# Shaping a nanobody against a bacterial AMMECR1 domain

Our target was a bacterial AMMECR1 domain-containing protein: MDIYIKLAKETIKNYLLTKKTLNVPKDLPEELLAKRAGVFICFKNKGELRGCIGTFLPVYANIAEEIINNTIAAATQDHRFIPVSAVELDQLKITIDILSESVRIEDEEINQLDPKIYGIVVKSEDGYKTGLLLPDLEGVDTVEEQVSIACQKAGIDHYVENFFVYKFTVTRHEEK

Our starting binder was a nanobody: EVQLVESGGGLVQAGGSLRLSCVASGITPGSGHLAWYRQPPGNERDWVATIINDRTSYADSVKGRFTVSRDNAKNTLYLQMNSLEPEDTATYYCWDDWNLIWGQGTLVTVSS

The two are predicted to dock like this:
Amino acid sequence: MDIYIKLAKETIKNYLLTKKTLNVPKDLPEELLAKRAGVFICFKNKGELRGCIGTFLPVYANIAEEIINNTIAAATQDHRFIPVSAVELDQLKITIDILSESVRIEDEEINQLDPKIYGIVVKSEDGYKTGLLLPDLEGVDTVEEQVSIACQKAGIDHYVENFFVYKFTVTRHEEK
Amino acid sequence: EVQLVESGGGLVQAGGSLRLSCVASGITPGSGHLAWYRQPPGNERDWVATIINDRTSYADSVKGRFTVSRDNAKNTLYLQMNSLEPEDTATYYCWDDWNLIWGQGTLVTVSS
Repeated sequence: MDIYIKLAKETIKNYLLTKKTLNVPKDLPEELLAKRAGVFICFKNKGELRGCIGTFLPVYANIAEEIINNTIAAATQDHRFIPVSAVELDQLKITIDILSESVRIEDEEINQLDPKIYGIVVKSEDGYKTGLLLPDLEGVDTVEEQVSIACQKAGIDHYVENFFVYKFTVTRHEEK
Repeated sequence: EVQLVESGGGLVQAGGSLRLSCVASGITPGSGHLAWYRQPPGNERDWVATIINDRTSYADSVKGRFTVSRDNAKNTLYLQMNSLEPEDTATYYCWDDWNLIWGQGTLVTVSS
């Protein structure tokens, strides 16, 4: 089993049983304990989205802490869904995306992006509105769709407001 | 609409202390996922400290010197900075992980 997936599974099991956040295991690989990145955790139940929360910029000391905290958030704080219950655990499939640093892109480059490879961030010119869309989302086949959806999530009216677009890639860890 | 306003920055001598505040509006008191970042002159923003659900975490460079806390009644995030060093010179930003929004920052200058 992938160590990233194992950590997330141990985290949600511990949280649902004890209501406490798992302490970072001491014997994890250096990549998880020493490096920092934004991390998204997504759950599916029988092929359908059940929760998906993450951090675009890392807000914890390392990737292990990011996974632990974002797993709990995806399971219990995604307002689109009721919190995950213990009876669901065996049916959940976990995806973990480790985000690269983002790079600002210009209009010419936007039309050349492959939305299956690149995720995007949109940010209003004043910096107060931000939206993010992961790469390789089902039903999102063009970068225009990515930009439109990301702006909608950010509350940016892309017909009226100036905004910047950033691209990033993910290293994806999937259950099974 | 969510807004974050930092304050409390200024000029301080090495070894000194400052307390930064980040007042959040437009979010439910106690529900935010707030963190402190800092941007040294000419550099990228670096993570400093996070508090979520009373759990705190710190960058190695500030551990033991900085303390993050929150006051839910005032919807305010604090960063207590002690034993300041010239390397702590930066613009300090509040980050709301939930709403993906930055504050405008408060400048801290630590002189030797």

The site spanned the target's I53–T55 strand and F56–A61 loop, helical residues including N69 and Q77, and a patch from Y128 to L132. Numbering runs sequentially along each chain, without antibody conventions. All the structures and binding outcomes here were computed, not measured.

## H33I

We began with H33I, which may have made the binder more potent than the starting design. The starting nanobody had no reliable pose, but now the CDR1 isoleucine rested against the target's T55. A branched hydrocarbon plausibly suited threonine's methyl group better than a polar ring did. This became the current lead.

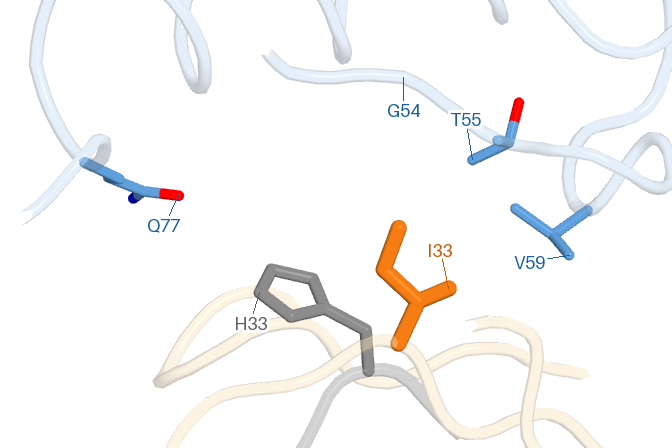
H33I near the target's T55 and V59, with the old side chain gray, the new one orange and target residues blue. Each close-up shows one of several predicted models, with close polar atoms joined by dashes; the text goes by what most predictions agree on, which may be fewer bonds.

## N53Q+R55P

With N53Q+R55P in place, the binder was predicted to fall far behind the current lead. In CDR2, N53 had hydrogen-bonded to the target's Q77, while R55 bonded to N69 and lay against I72. Glutamine lengthened the amide's reach, and proline removed the hydrogen-bond donors. No dependable pose emerged, and either substitution could have been responsible.

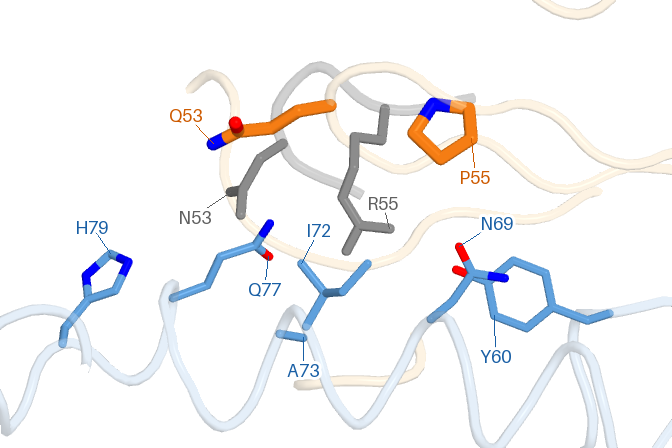
N53Q+R55P near the target's N69, I72 and Q77.

## T50I+R55G

T50I+R55G probably left the binder gripping less tightly than the current lead. T50, in CDR2, had both touched the target's V59 and hydrogen-bonded to its backbone. Isoleucine offered no hydroxyl, and glycine no side chain to reach N69. Either loss might explain why the pose became uncertain.

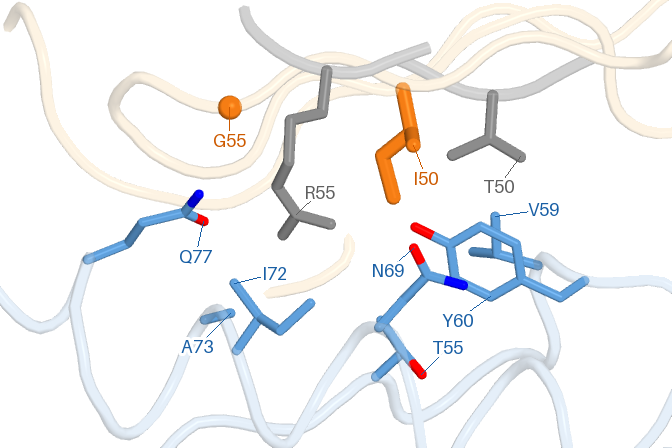
T50I+R55G near the target's V59, N69 and I72.

## N53H+R55V

Against the target, N53H+R55V was computed to perform worse than the current lead. A ring replaced the amide that had bonded to the target's Q77, and a short hydrocarbon replaced the arginine reaching N69. Without a trustworthy pose, we couldn't separate their effects.

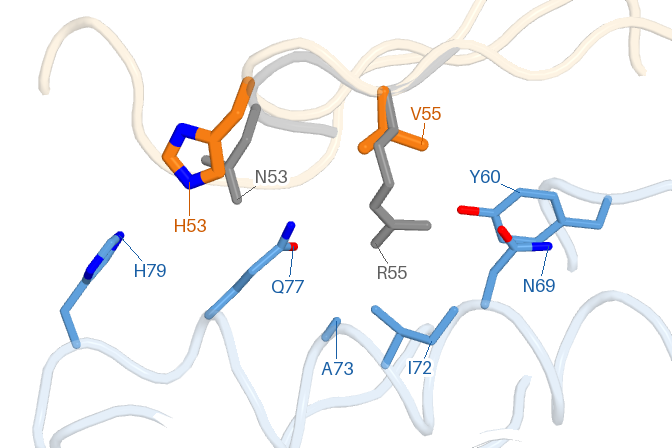
N53H+R55V, overlaid on the earlier design's pose, near the target's N69 and Q77.

## I52E+R55K

I52E+R55K may have left the binder about as potent as the current lead. At CDR2 position 52, glutamate traded isoleucine's packing against the target's Y60 for a hydrogen bond to it. Lysine, long and positive like arginine, kept the N69 bond but lost the I72 contact. The exchanges may have balanced out, and we kept the H33I design.

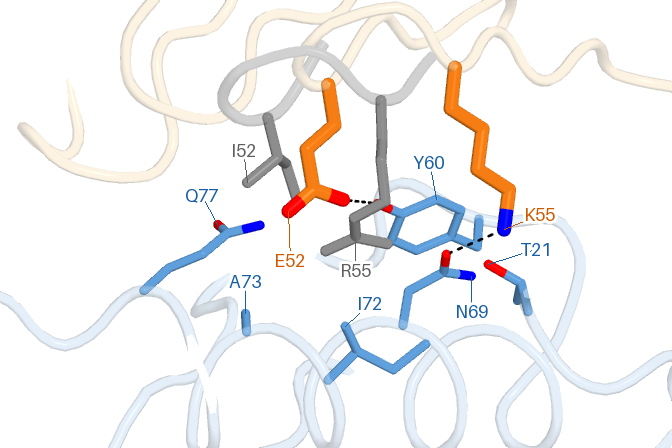
I52E+R55K near the target's Y60, N69 and I72.

## A35G+S57D

Carrying A35G+S57D, the binder was predicted to underperform the current lead badly. A35 in CDR1 had nestled against the target's V59, and S57 in CDR2 against Y60. Removing a methyl group or putting negative charge beside an aromatic ring could each have hurt, but the model found no convincing pose.

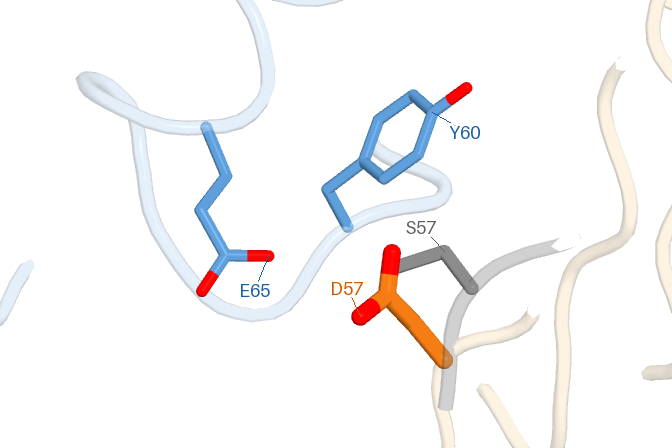
S57D near the target's Y60 and E65.

## S57V+W95Y

S57V+W95Y likely weakened binding relative to the current lead. Valine replaced the serine beside the target's Y60, while tyrosine replaced a CDR3 tryptophan that had covered the target's L57. The smaller, more polar ring may have covered that leucine poorly, though the pose was unresolved and valine could share the blame.

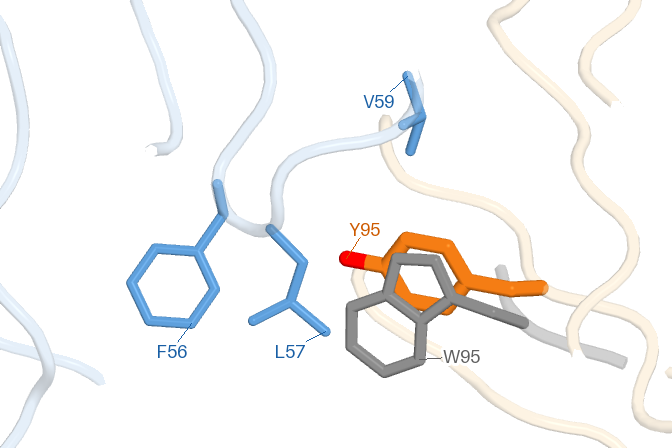
W95Y near the target's F56, L57 and V59.

## T50Y+D97Y

The T50Y+D97Y design fared far worse than the current lead in the predictions. D97, in CDR3, had touched the target's T55 and F56 and hydrogen-bonded to the backbone of F56 and L57. Like T50, it was a small polar residue close to the target's main chain. Tyrosines may have been too bulky there, and no reliable pose remained.

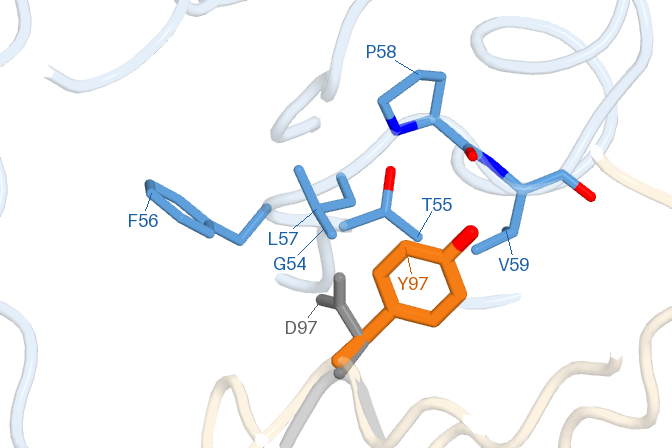
D97Y, overlaid on the earlier design's pose, near the target's T55, F56 and L57.

## R55T+D97F

R55T+D97F may have rendered the binder much less potent than the current lead. Threonine shortened the side chain that had reached the target's N69, and phenylalanine could not replace aspartate's hydrogen bonding. The pose was again uncertain. Both aromatics at 97 had now accompanied large drops, although neither was tested alone.

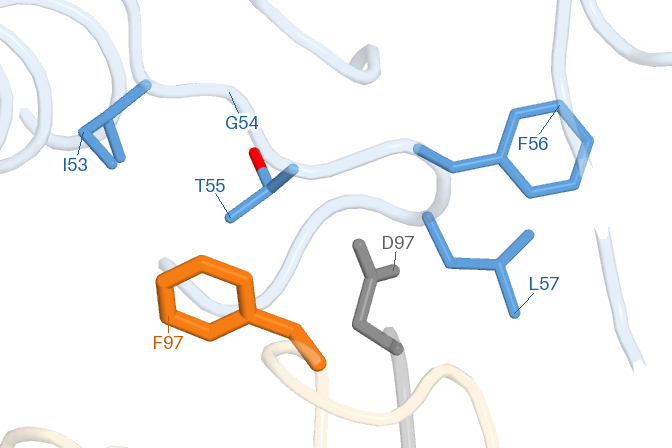
D97F near the target's T55, F56 and L57.

## S57H+D97N

With S57H+D97N in place, the binder was expected to outperform the current lead. Histidine kept serine's contact with the target's Y60, now offering a ring. Asparagine still touched T55, but bonded to the backbone of G54 and F56 instead of F56 and L57. An amide can donate as well as accept hydrogen bonds, which may suit exposed backbone. Either substitution could have helped, and both joined H33I in the current lead.

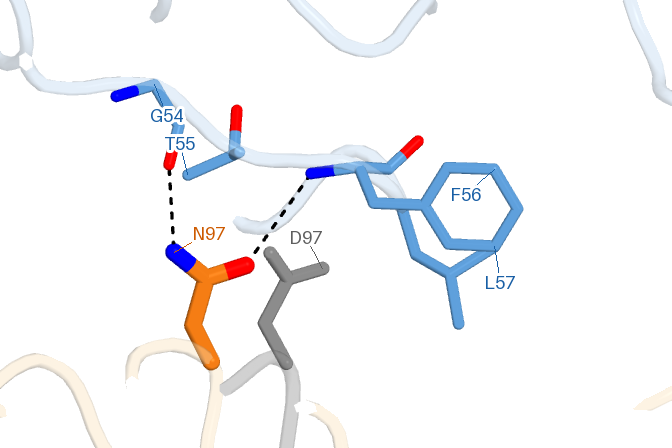
D97N beside the target's G54, T55, F56 and L57.

## N99I

N99I probably loosened binding compared with the current lead. This CDR3 position only grazed the target's T130, before and after, so the contacts didn't explain the decline.

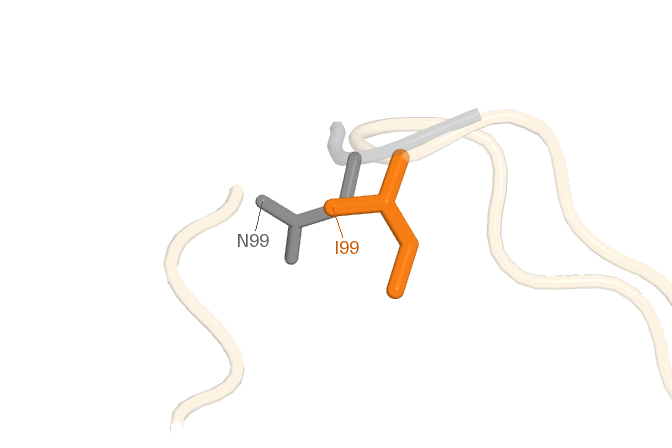
N99I, with no target residue near enough to draw.

## I33L+L100I

The I33L+L100I design performed on par with the current lead in the calculations. The binder's I33 by now sat against the target's V59, as did its leucine replacement. In CDR3, I100 preserved leucine's packing against F56, T130 and L132, though a backbone hydrogen bond to T130 disappeared. These greasy contacts seemed to tolerate either isomer, and we kept neither substitution.

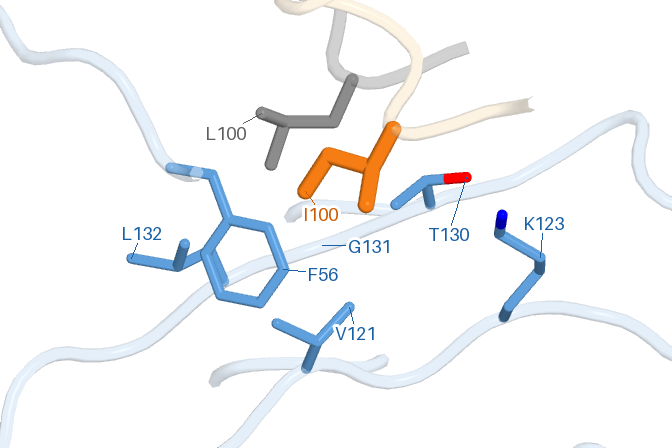
L100I near the target's F56, T130 and L132.

## I52N+N53V

I52N+N53V may have made the binder far more potent than the current lead. I52 had been only brushing the target's Y60, A73 and Q77, whereas N52 hydrogen-bonded to Q77. Position 53 merely skimmed Q77 with either side chain. The new amide pairing was a plausible cause, although valine's share was unknown. The gain came even as the binder's R55 lost its bond to N69. Both substitutions entered the current lead.

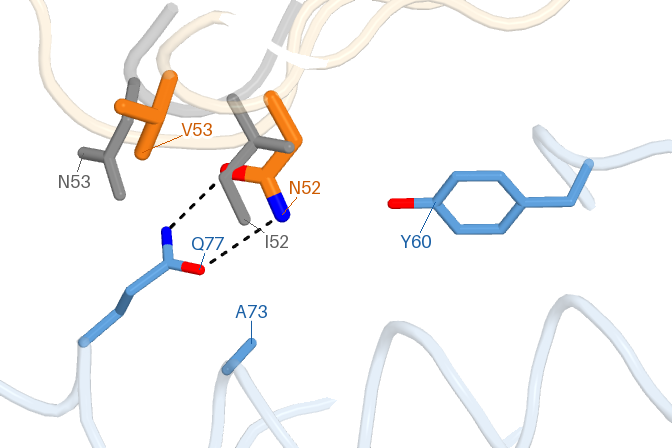
I52N+N53V near the target's Y60, A73 and Q77.

## T50N

With T50N, the binder was predicted to trail the current lead by a wide margin. Asparagine kept the packing and backbone bond with the target's V59 but lost contact with Y60. Elsewhere, the binder's N52 gained a bond to Y60, and its R55 to the backbone of T21 and L22. Extra hydrogen bonds thus guaranteed nothing. With isoleucine and tyrosine also appearing in losing designs, threonine's compact shape and hydroxyl may have fitted especially well.

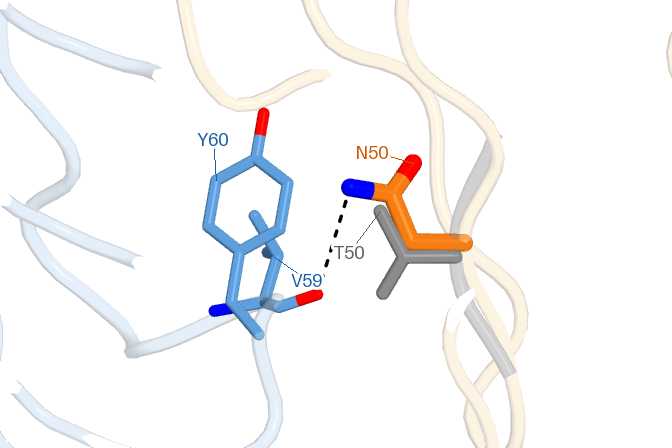
T50N beside the target's V59 and Y60.

## P29D+N99H

P29D+N99H probably left binding about as tight as in the current lead. P29 in CDR1 had no lasting contact, and aspartate only skimmed the target's H79. Histidine at 99 grazed T130, just as asparagine had. Both sat at the fringe, and neither was kept.

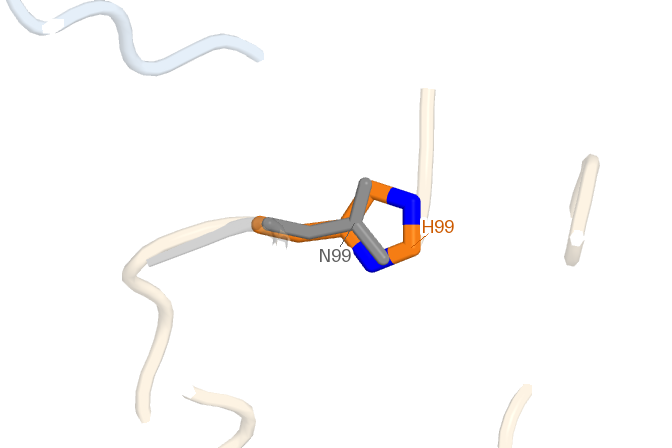
N99H, with no target residue in drawing range.

## The final design

The best design combined H33I, I52N, N53V, S57H and D97N. It had a confidently modelled interface and was predicted to bind far better than the start: EVQLVESGGGLVQAGGSLRLSCVASGITPGSGILAWYRQPPGNERDWVATINVDRTHYADSVKGRFTVSRDNAKNTLYLQMNSLEPEDTATYYCWDNWNLIWGQGTLVTVSS

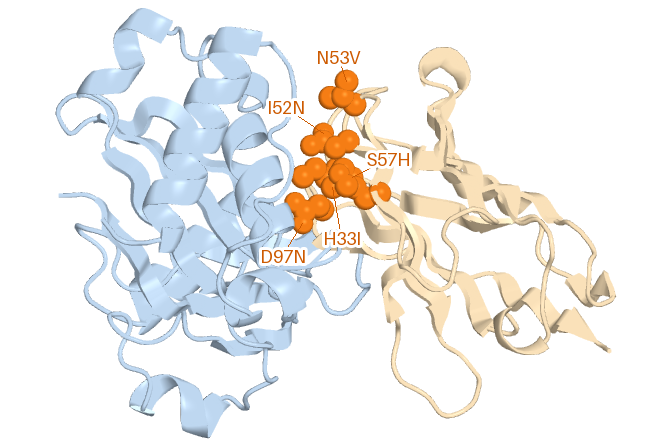
The final complex, with the target pale blue, the binder pale orange and substituted side chains as orange spheres.

So what did this target want? The predictions favored nonpolar cover for its L57–Y60 stretch: the binder's W95 and W102 on L57, A35 and W47 on V59, and H57 on Y60. At the edges, the binder's W98 met I53, L100 met T130, and E1 and Q3 met Y128. Position 33 did better with isoleucine than histidine, and appeared to accept leucine.

They also favored compact polar side chains in specific places: the binder's T50 at the V59 backbone, N97 at the G54 and F56 backbone, and N52 at Q77. The framework's Y37 added a bond to the target's P58 backbone.

The clearest substitutions to avoid were T50N and N99I, each unfavorable alone. Aromatics at 97, trimming A35 or W95, aspartate or valine at 57, and short residues at 55 also looked risky, but were only ever judged in pairs.